Interviewer: The binder covers a face of strands and adjoining loops on a carboxypeptidase regulatory-like domain-containing protein from Amycolatopsis.

The target sequence, possibly one domain of that protein, is: MLFALEPADPDIEVLKACGYREPAVARGDERTRSITFEGASRTVVLTVTPTSGGLVRVDGWLTPPAALPVELRTPDGPVATSSDERGRFAFDQVGRGTVQLVVRDNGTTLTPSIVV

The starting design, a 94-residue minibinder, is: SSEREVELLKAPAEDVDKRLEDVVKEGGGNPDSRDALWELLALILFLIHVFKRRKKEAKEEGKKEEEEEIERILKELRELKDEVLDAIIEFMSQ

In silico complex, binder last:
């Protein structure tokens, strides 16, 4: 039962990746890219930007806009911040690897895992 | 109510297109242009959310003409979203 899913859990919304954007011109260096996630009640857009030291910055937008706790689960452990009233948030200096966004209000919104 | 809200929100959508054009002409080399792109993205995503809700309501109310008008608006907003994201991606990749 560890992998039993409760797909009808009213307190959990799992978003689906539905859009990916990257620079139009192929380049040697890694560039900023975006991923859009949609669910029944929320949309999240993330951008992933390489930074110095082999790290990335993750910027995000929540829709509908709301100031909410947000957490990024990373291989180095969870990192927490809050979105602002316009639904904007950011995580600086994120280690490479598989990450997952968690947004909390009365329930929980999850993205699928992505590689940054 | 829902028809009135759609009409009131058309002007902000047209303004977004104009503001994006201006930001692209100025290029992404200064911090004010970067903040403007992020502000535009947030506005576009908000408008898409509002119009998706109105489309669902129009469909449930059987208002086919309104539903089709909203779908045209959503198509334009999604194209603008992609243009803004492309601009952000190019700016941040420099």
């Amino acid at each position: 039962m560890l992998f039993a899913l409760e797909p009808a859990d009213p307190d959990i919304e799992v978003l689906k990746a539905c859009g990916y954007r990257e620079p139009a011109v192929a380049r040697g260096d890694e560039r900023t890219r975006s991923i859009t996630f949609e669910g029944a009640s929320r949309t999240v857009v993330l951008t992933v930007t390489p930074t110095s030291g082999g790290l990335v910055r993750v910027d995000g937008w929540l829709t509908p806009p709301a100031a909410l706790p947000v957490e990024l689960r990373t291989p180095d452990g969870p990192v927490a911040t809050s979105s602002d009233e316009r639904g904007r948030f950011a995580f600086d200096q994120v280690g490479r690897g598989t990450v997952q966004l968690v947004v909390r209000d009365n329930g929980t919104t999850l993205t699928p895992s992505i590689v940054v | 109510s829902s028809e009135r809200e759609v009409e009131l929100l058309k002007a902000p959508a047209e303004d977004v297109d104009k503001r994006l054009e201006d930001v692209v002409k100025e290029g992404g080399g200064n911090p004010d242009s970067r903040d403007a792109l992020w502000e535009l993205l947030a506005l576009i995503l908000f408008l898409i959310h509002v119009f998706k809700r109105r489309k669902k309501e129009a469909k449930e109310e059987g208002k086919k003409e309104e539903e089709e008008e909203i779908e045209r608006i959503l198509k334009e907003l999604r194209e603008l979203k992609d243009e803004v994201l492309d601009a952000i991606i190019e700016f941040m990749s420099q």

How do they meet?

Designer: Binder helices 3 and 4 lie across the target's V45 and W61, with target arginines around that patch. All structures and outcomes here come from computation, and none from experiment. Each mutant is compared with the template, meaning the best design so far.

Interviewer: Take K52->Q, L85->M and I89->V together. K52 grazes target E38 and T43, L85 rests on target R21 and V45, and I89 on target R21, E22, P23, T32 and R33. How is the bound state affected?

Designer: It is predicted to be destabilised, so the template stays. No reliable pose emerges, and the effects of the changes cannot be separated.

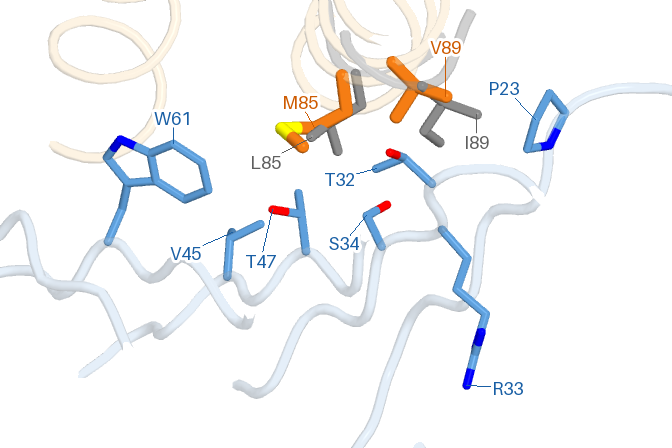
I89->V and L85->M are shown with old side chains gray, new ones orange and target residues, including P23, T32 and V45, blue. Throughout, dashed lines are the polar contacts of just the one model drawn; some don't hold up in repeat predictions, and the text doesn't count them.

Interviewer: Binder M92 lies against target T32 and T49. Is M92->P expected to keep, gain or lose binding?

Designer: It is expected to keep it, and the template stands. Proline only brushes T32, and binder S93 loses some contact with target R31 and T32, so this helix end appears tolerant.

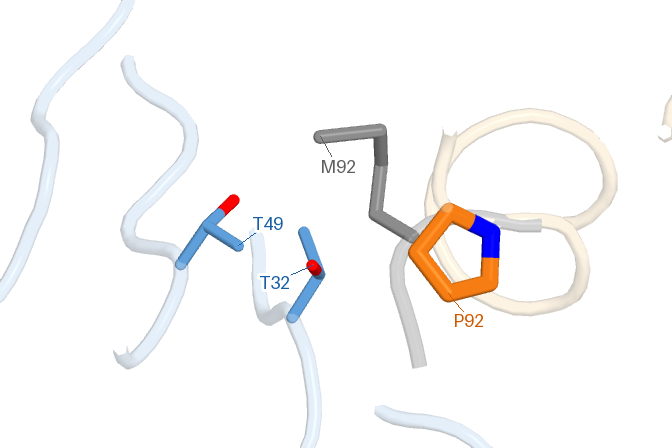
M92->P is shown beside target T32 and T49.

Interviewer: Binder D35, in helix 3, has no steady target contact. Does D35->E make the binder stick better?

Designer: Yes, predicted binding improves, and this becomes the template. E35 forms a salt bridge with target R88. The charge is unchanged, so the extra methylene probably supplies the reach.

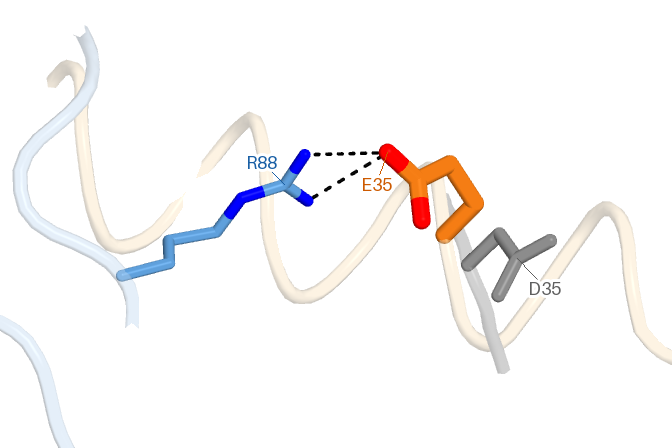
D35->E is shown beside target R88.

Interviewer: Binder L45 sits on target V45 and T63. Would swapping the template for the L45->N mutant be an improvement?

Designer: No, a predicted setback. Asparagine keeps T63 but loses V45. Binder H49 and L85 also lose packing, although E35 and M92 gain contacts. A polar amide is probably a poor cover for the target's valine.

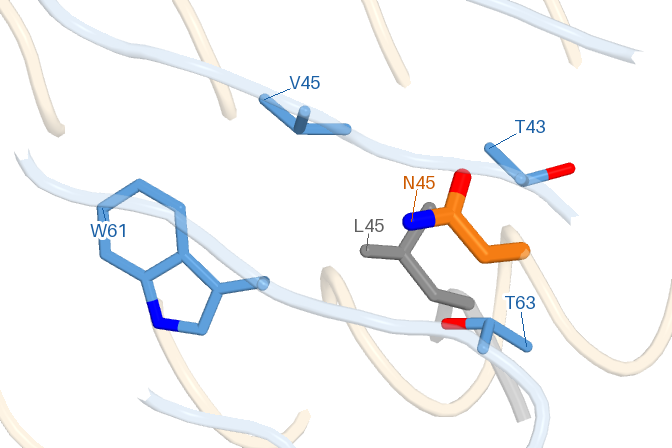
L45->N is shown with target T43, V45, W61 and T63.

Interviewer: E35->V replaces the glutamate paired with target R88. How would you characterise its impact on the bound state?

Designer: The modelled complex is destabilised. Valine finds no lasting contact, which supports the idea that this position benefits from an acid long enough to reach the arginine.

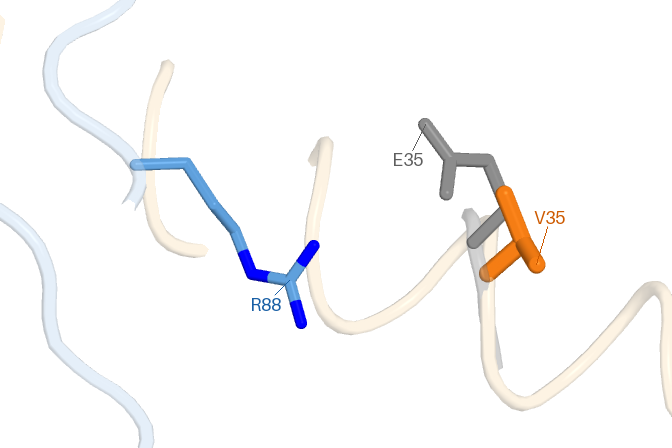
E35->V is shown beside target R88.

Interviewer: Consider E35->P, L41->Y and K81->R. The old residues respectively pair with target R88, lean on W61 and skim T36. Is binding kept, gained or lost?

Designer: A large loss is predicted, with no dependable pose. Proline removes the charge and may disturb helix 3, while tyrosine may crowd W61, but no single change can be blamed.

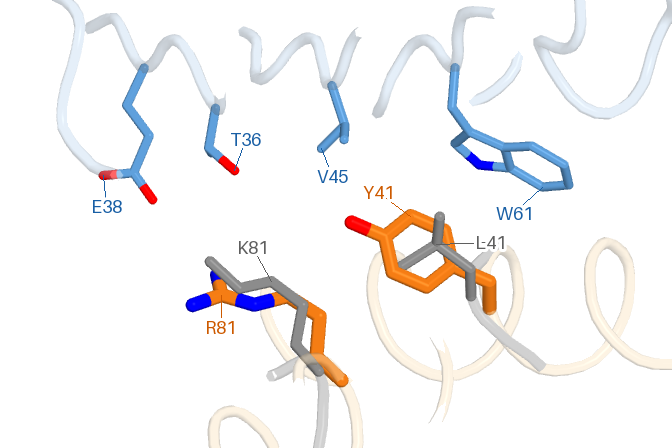
L41->Y and K81->R are shown with target T36, E38, V45 and W61.

Interviewer: In this template, binder K52 makes a salt bridge with target E38. Does K52->R improve binding?

Designer: No, predicted binding is worse. Arginine gives up that bridge and hydrogen bonds to the backbone of target G39. Its longer, broader side chain may fit the acid less well here, despite having the same charge.

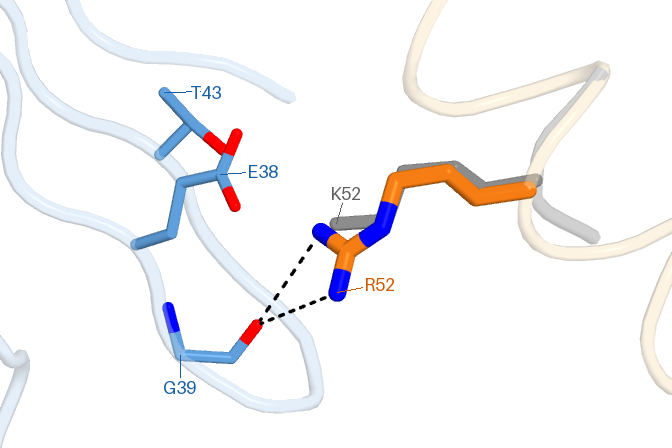
K52->R is shown with target E38, G39 and T43.

Interviewer: Binder E39 pairs with target R86, K52 pairs with target E38, and L85 touches target R21 and V45. Would E39->R, K52->F and L85->A together improve on the template?

Designer: No, a major predicted setback, and the binder cannot be placed with confidence. Reversing one charge, removing another and shrinking a hydrophobic side chain could each contribute.

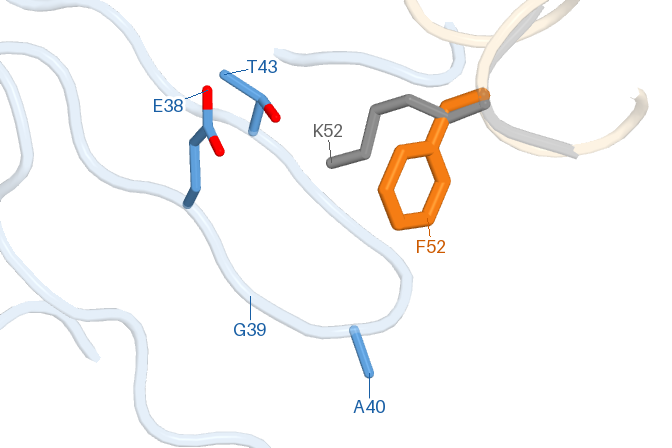
K52->F is overlaid on the earlier design's pose, near target E38, G39 and T43.

Interviewer: L85->Y alone alters that helix 4 leucine on target R21 and V45. What happens to the bound state?

Designer: It is predicted to be strongly destabilised. There is no trustworthy pose to inspect, but the space plausibly suits leucine and cannot take a bulky ring with a hydroxyl.

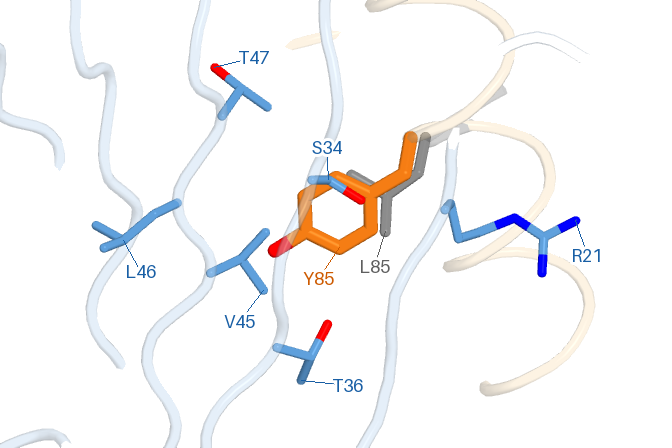
L85->Y is overlaid on the earlier design's pose, near target R21, S34 and V45.

Interviewer: Binder W38 rests against target W61 and R88. Should W38->F keep, gain or lose binding?

Designer: It is expected to gain, and F38 joins E35 in the template. Phenylalanine retains those partners, touches target D59 and hydrogen bonds through its backbone to W61. Elsewhere, binder M92 gains target T49 while I89 loses target R33. The smaller ring may let the helix settle more comfortably.

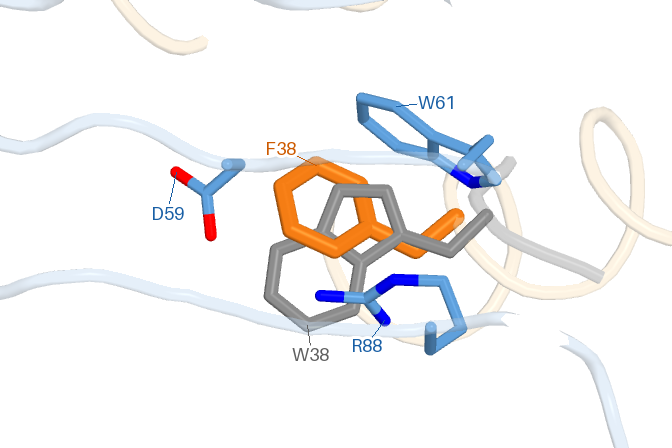
W38->F is shown with target D59, W61 and R88.

Interviewer: Now F38->D, D86->V and Q94->H. F38 has the contacts you describe, binder D86 bridges to target R21, and Q94 has no steady partner. Does this mutant stick better?

Designer: No, computed binding is far worse. D38 keeps target W61 and forms a salt bridge with R88, but V86 loses the R21 bridge, binder L85 and M92 lose packing, and H94 stays free. The new charge pair apparently cannot offset the combined losses.

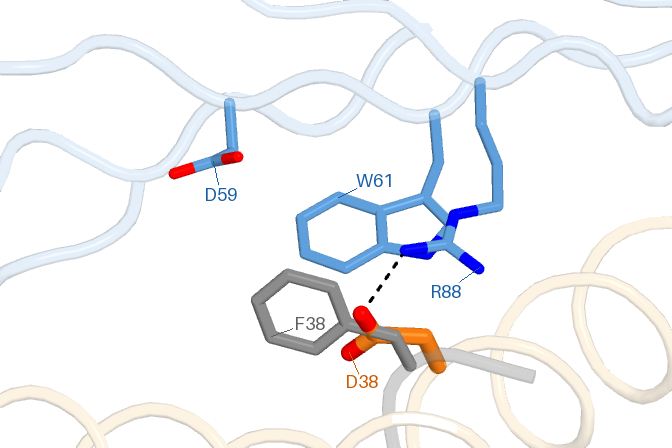
F38->D is shown with target D59, W61 and R88.

Interviewer: Binder A42 grazes target W61 and R86, E83 has no steady contact, and M92 lies on target T32 and T49. Would A42->G, E83->S and M92->L make a better template?

Designer: Yes, a predicted improvement, and all three are carried forward. G42 just brushes W61, S83 stays free, and L92 sits on T32. These contacts do not explain the gain or single out a change.

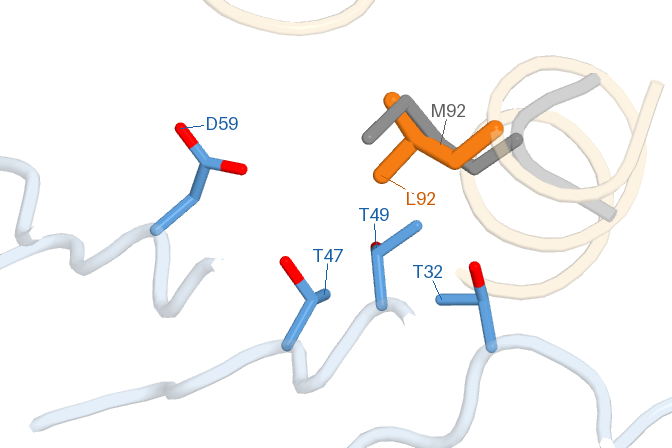
M92->L is shown with target T32, T47, T49 and D59.

Interviewer: Binder S93 touches target R31, with hydrogen bonds to it and to the T32 backbone. How does S93->D affect the bound state?

Designer: Its predicted stability is about the same, so serine stays. Aspartate adds a salt bridge with R31 and further contact with T32, but loses the backbone hydrogen bond to R31. The cost of taking water from the charges may cancel the gains.

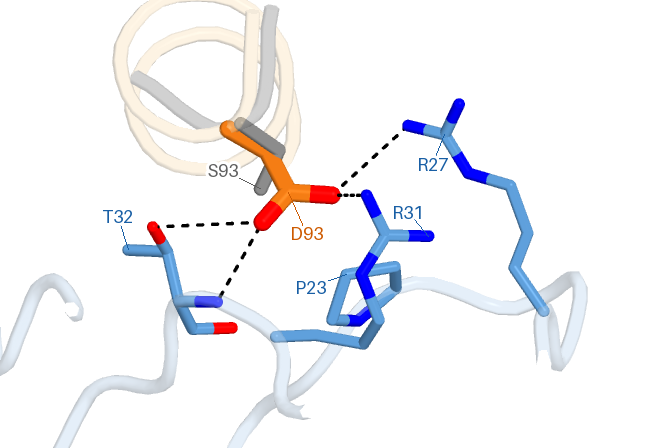
S93->D is shown with target P23, R27, R31 and T32.

Interviewer: Binder F46 lies against P65 in a target loop. Does F46->Y keep, gain or lose binding?

Designer: It is expected to keep it, leaving the template unchanged. Tyrosine covers the same proline, suggesting that the ring does the work and the hydroxyl adds little.

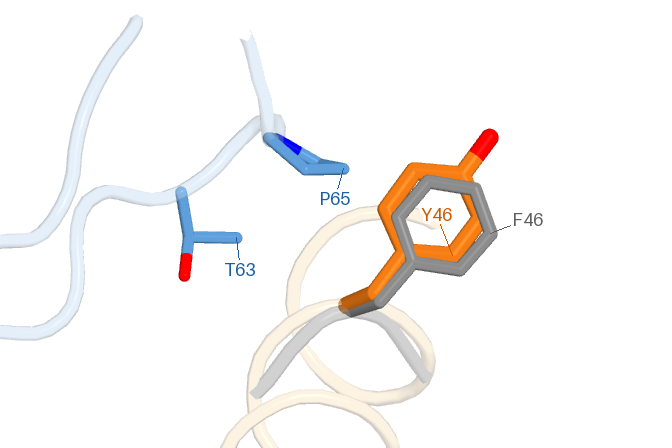
F46->Y is shown with target T63 and P65.

Interviewer: Binder E26, in helix 2, makes no lasting target contact. Does E26->A help it stick?

Designer: No, predicted binding stays roughly where it is, and E26 is retained. Alanine has no partner either, presumably because the position lies away from the interface.

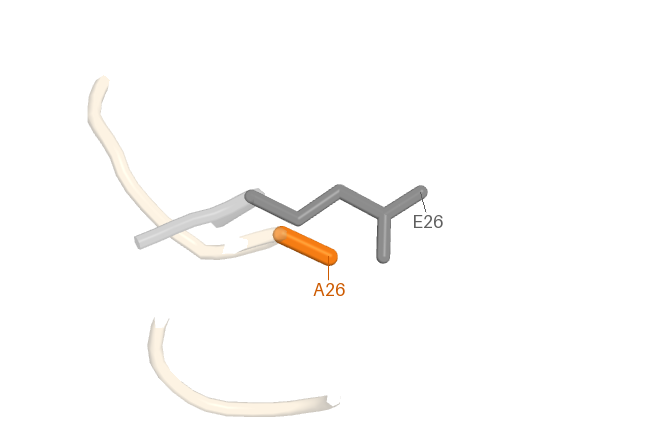
E26->A is shown with no target residue near enough to draw.

Interviewer: Binder E35 now bridges to target R86 and R88, F38 touches target W61 and R88, and L41 also meets W61. Would E35->R, F38->L and L41->H improve on the template?

Designer: No, a severe predicted setback, with no credible pose. Arginine probably repels the target's arginines, and the other changes may weaken packing around W61, though their shares are unknown.

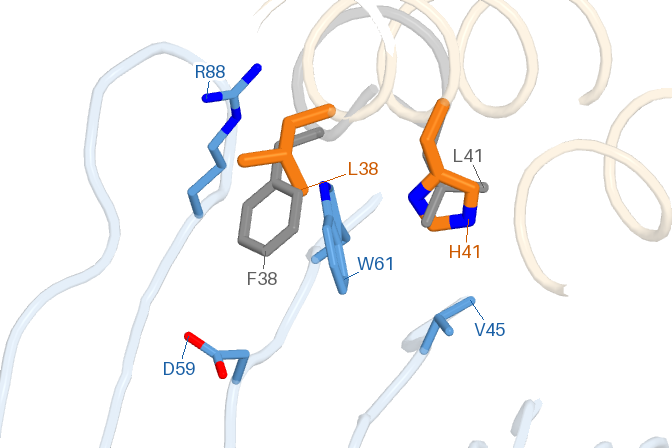
F38->L and L41->H are shown with target V45, D59, W61 and R88.

Interviewer: Take H49->L, D86->W and E90->M. H49 rests on target T63 and P64, D86 pairs with target R21, and E90 skims target P23. What is the impact on the bound state?

Designer: It is greatly destabilised in the prediction. L49 touches target S41 and P64, W86 lies on R21, E22 and P23 without the salt bridge, and M90 is free. Binder L45, L85 and I89 all lose packing. Both mutants that remove D86 fare badly, hinting that its charge matters, but neither isolates it.

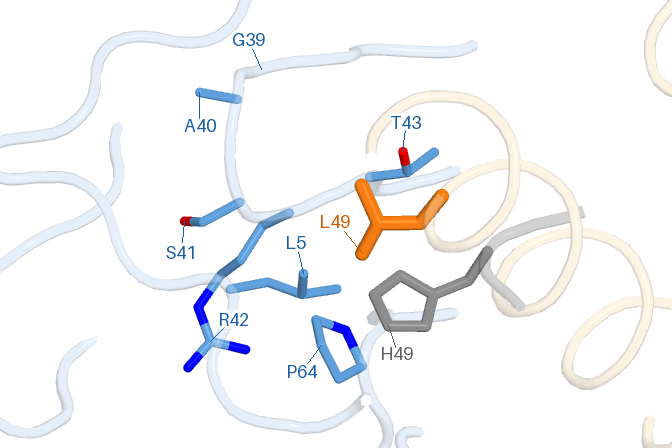
H49->L is shown with target residues including S41, T43 and P64.

Interviewer: Which design comes out best overall?

Designer: The one carrying D35->E, W38->F, A42->G, E83->S and M92->L. It is predicted to bind far better than the start, with a confidently modelled interface.

Its sequence is: SSEREVELLKAPAEDVDKRLEDVVKEGGGNPDSREALFELLGLILFLIHVFKRRKKEAKEEGKKEEEEEIERILKELRELKDSVLDAIIEFLSQ

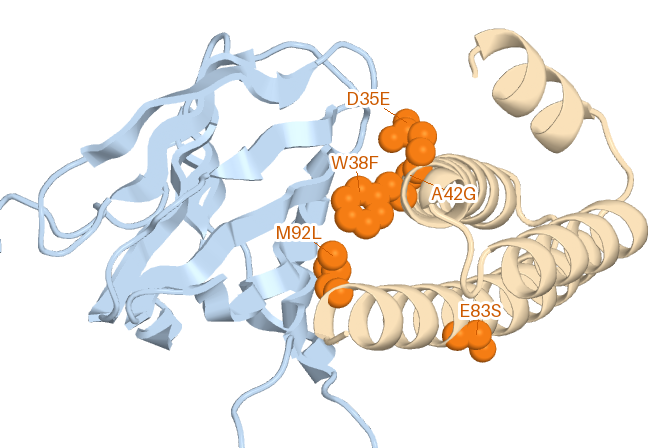
The final complex is shown with the target pale blue, the binder pale orange and side chains that differ from the start as orange spheres.

Interviewer: What does this target want from a binder?

Designer: The predictions favor a closely fitted hydrophobic centre. Binder F38, L41, L45 and I88 gather on target W61, L45 and L85 cover target V45, and I89 lies by target R21, P23 and T32. Size and polarity both seem to count: phenylalanine beats tryptophan at 38, while leucine beats tyrosine at 85 and asparagine at 45.

Around that centre, they favor complementary charges with suitable reach. Glutamate at binder 35 meets target R86 and R88 and outperforms aspartate and valine. Lysine at 52 suits target E38 better than arginine does. Binder D82 and D86 pair with target R21, though neither is changed alone.

At the edges, binder H49 meets target T63 and P64, position 46 accepts either phenylalanine or tyrosine against target P65, and positions 92 and 93 tolerate some variety. The predictions argue against polar or oversized side chains in the centre and against removing or reversing the charges around it. An added salt bridge does not by itself ensure better predicted binding.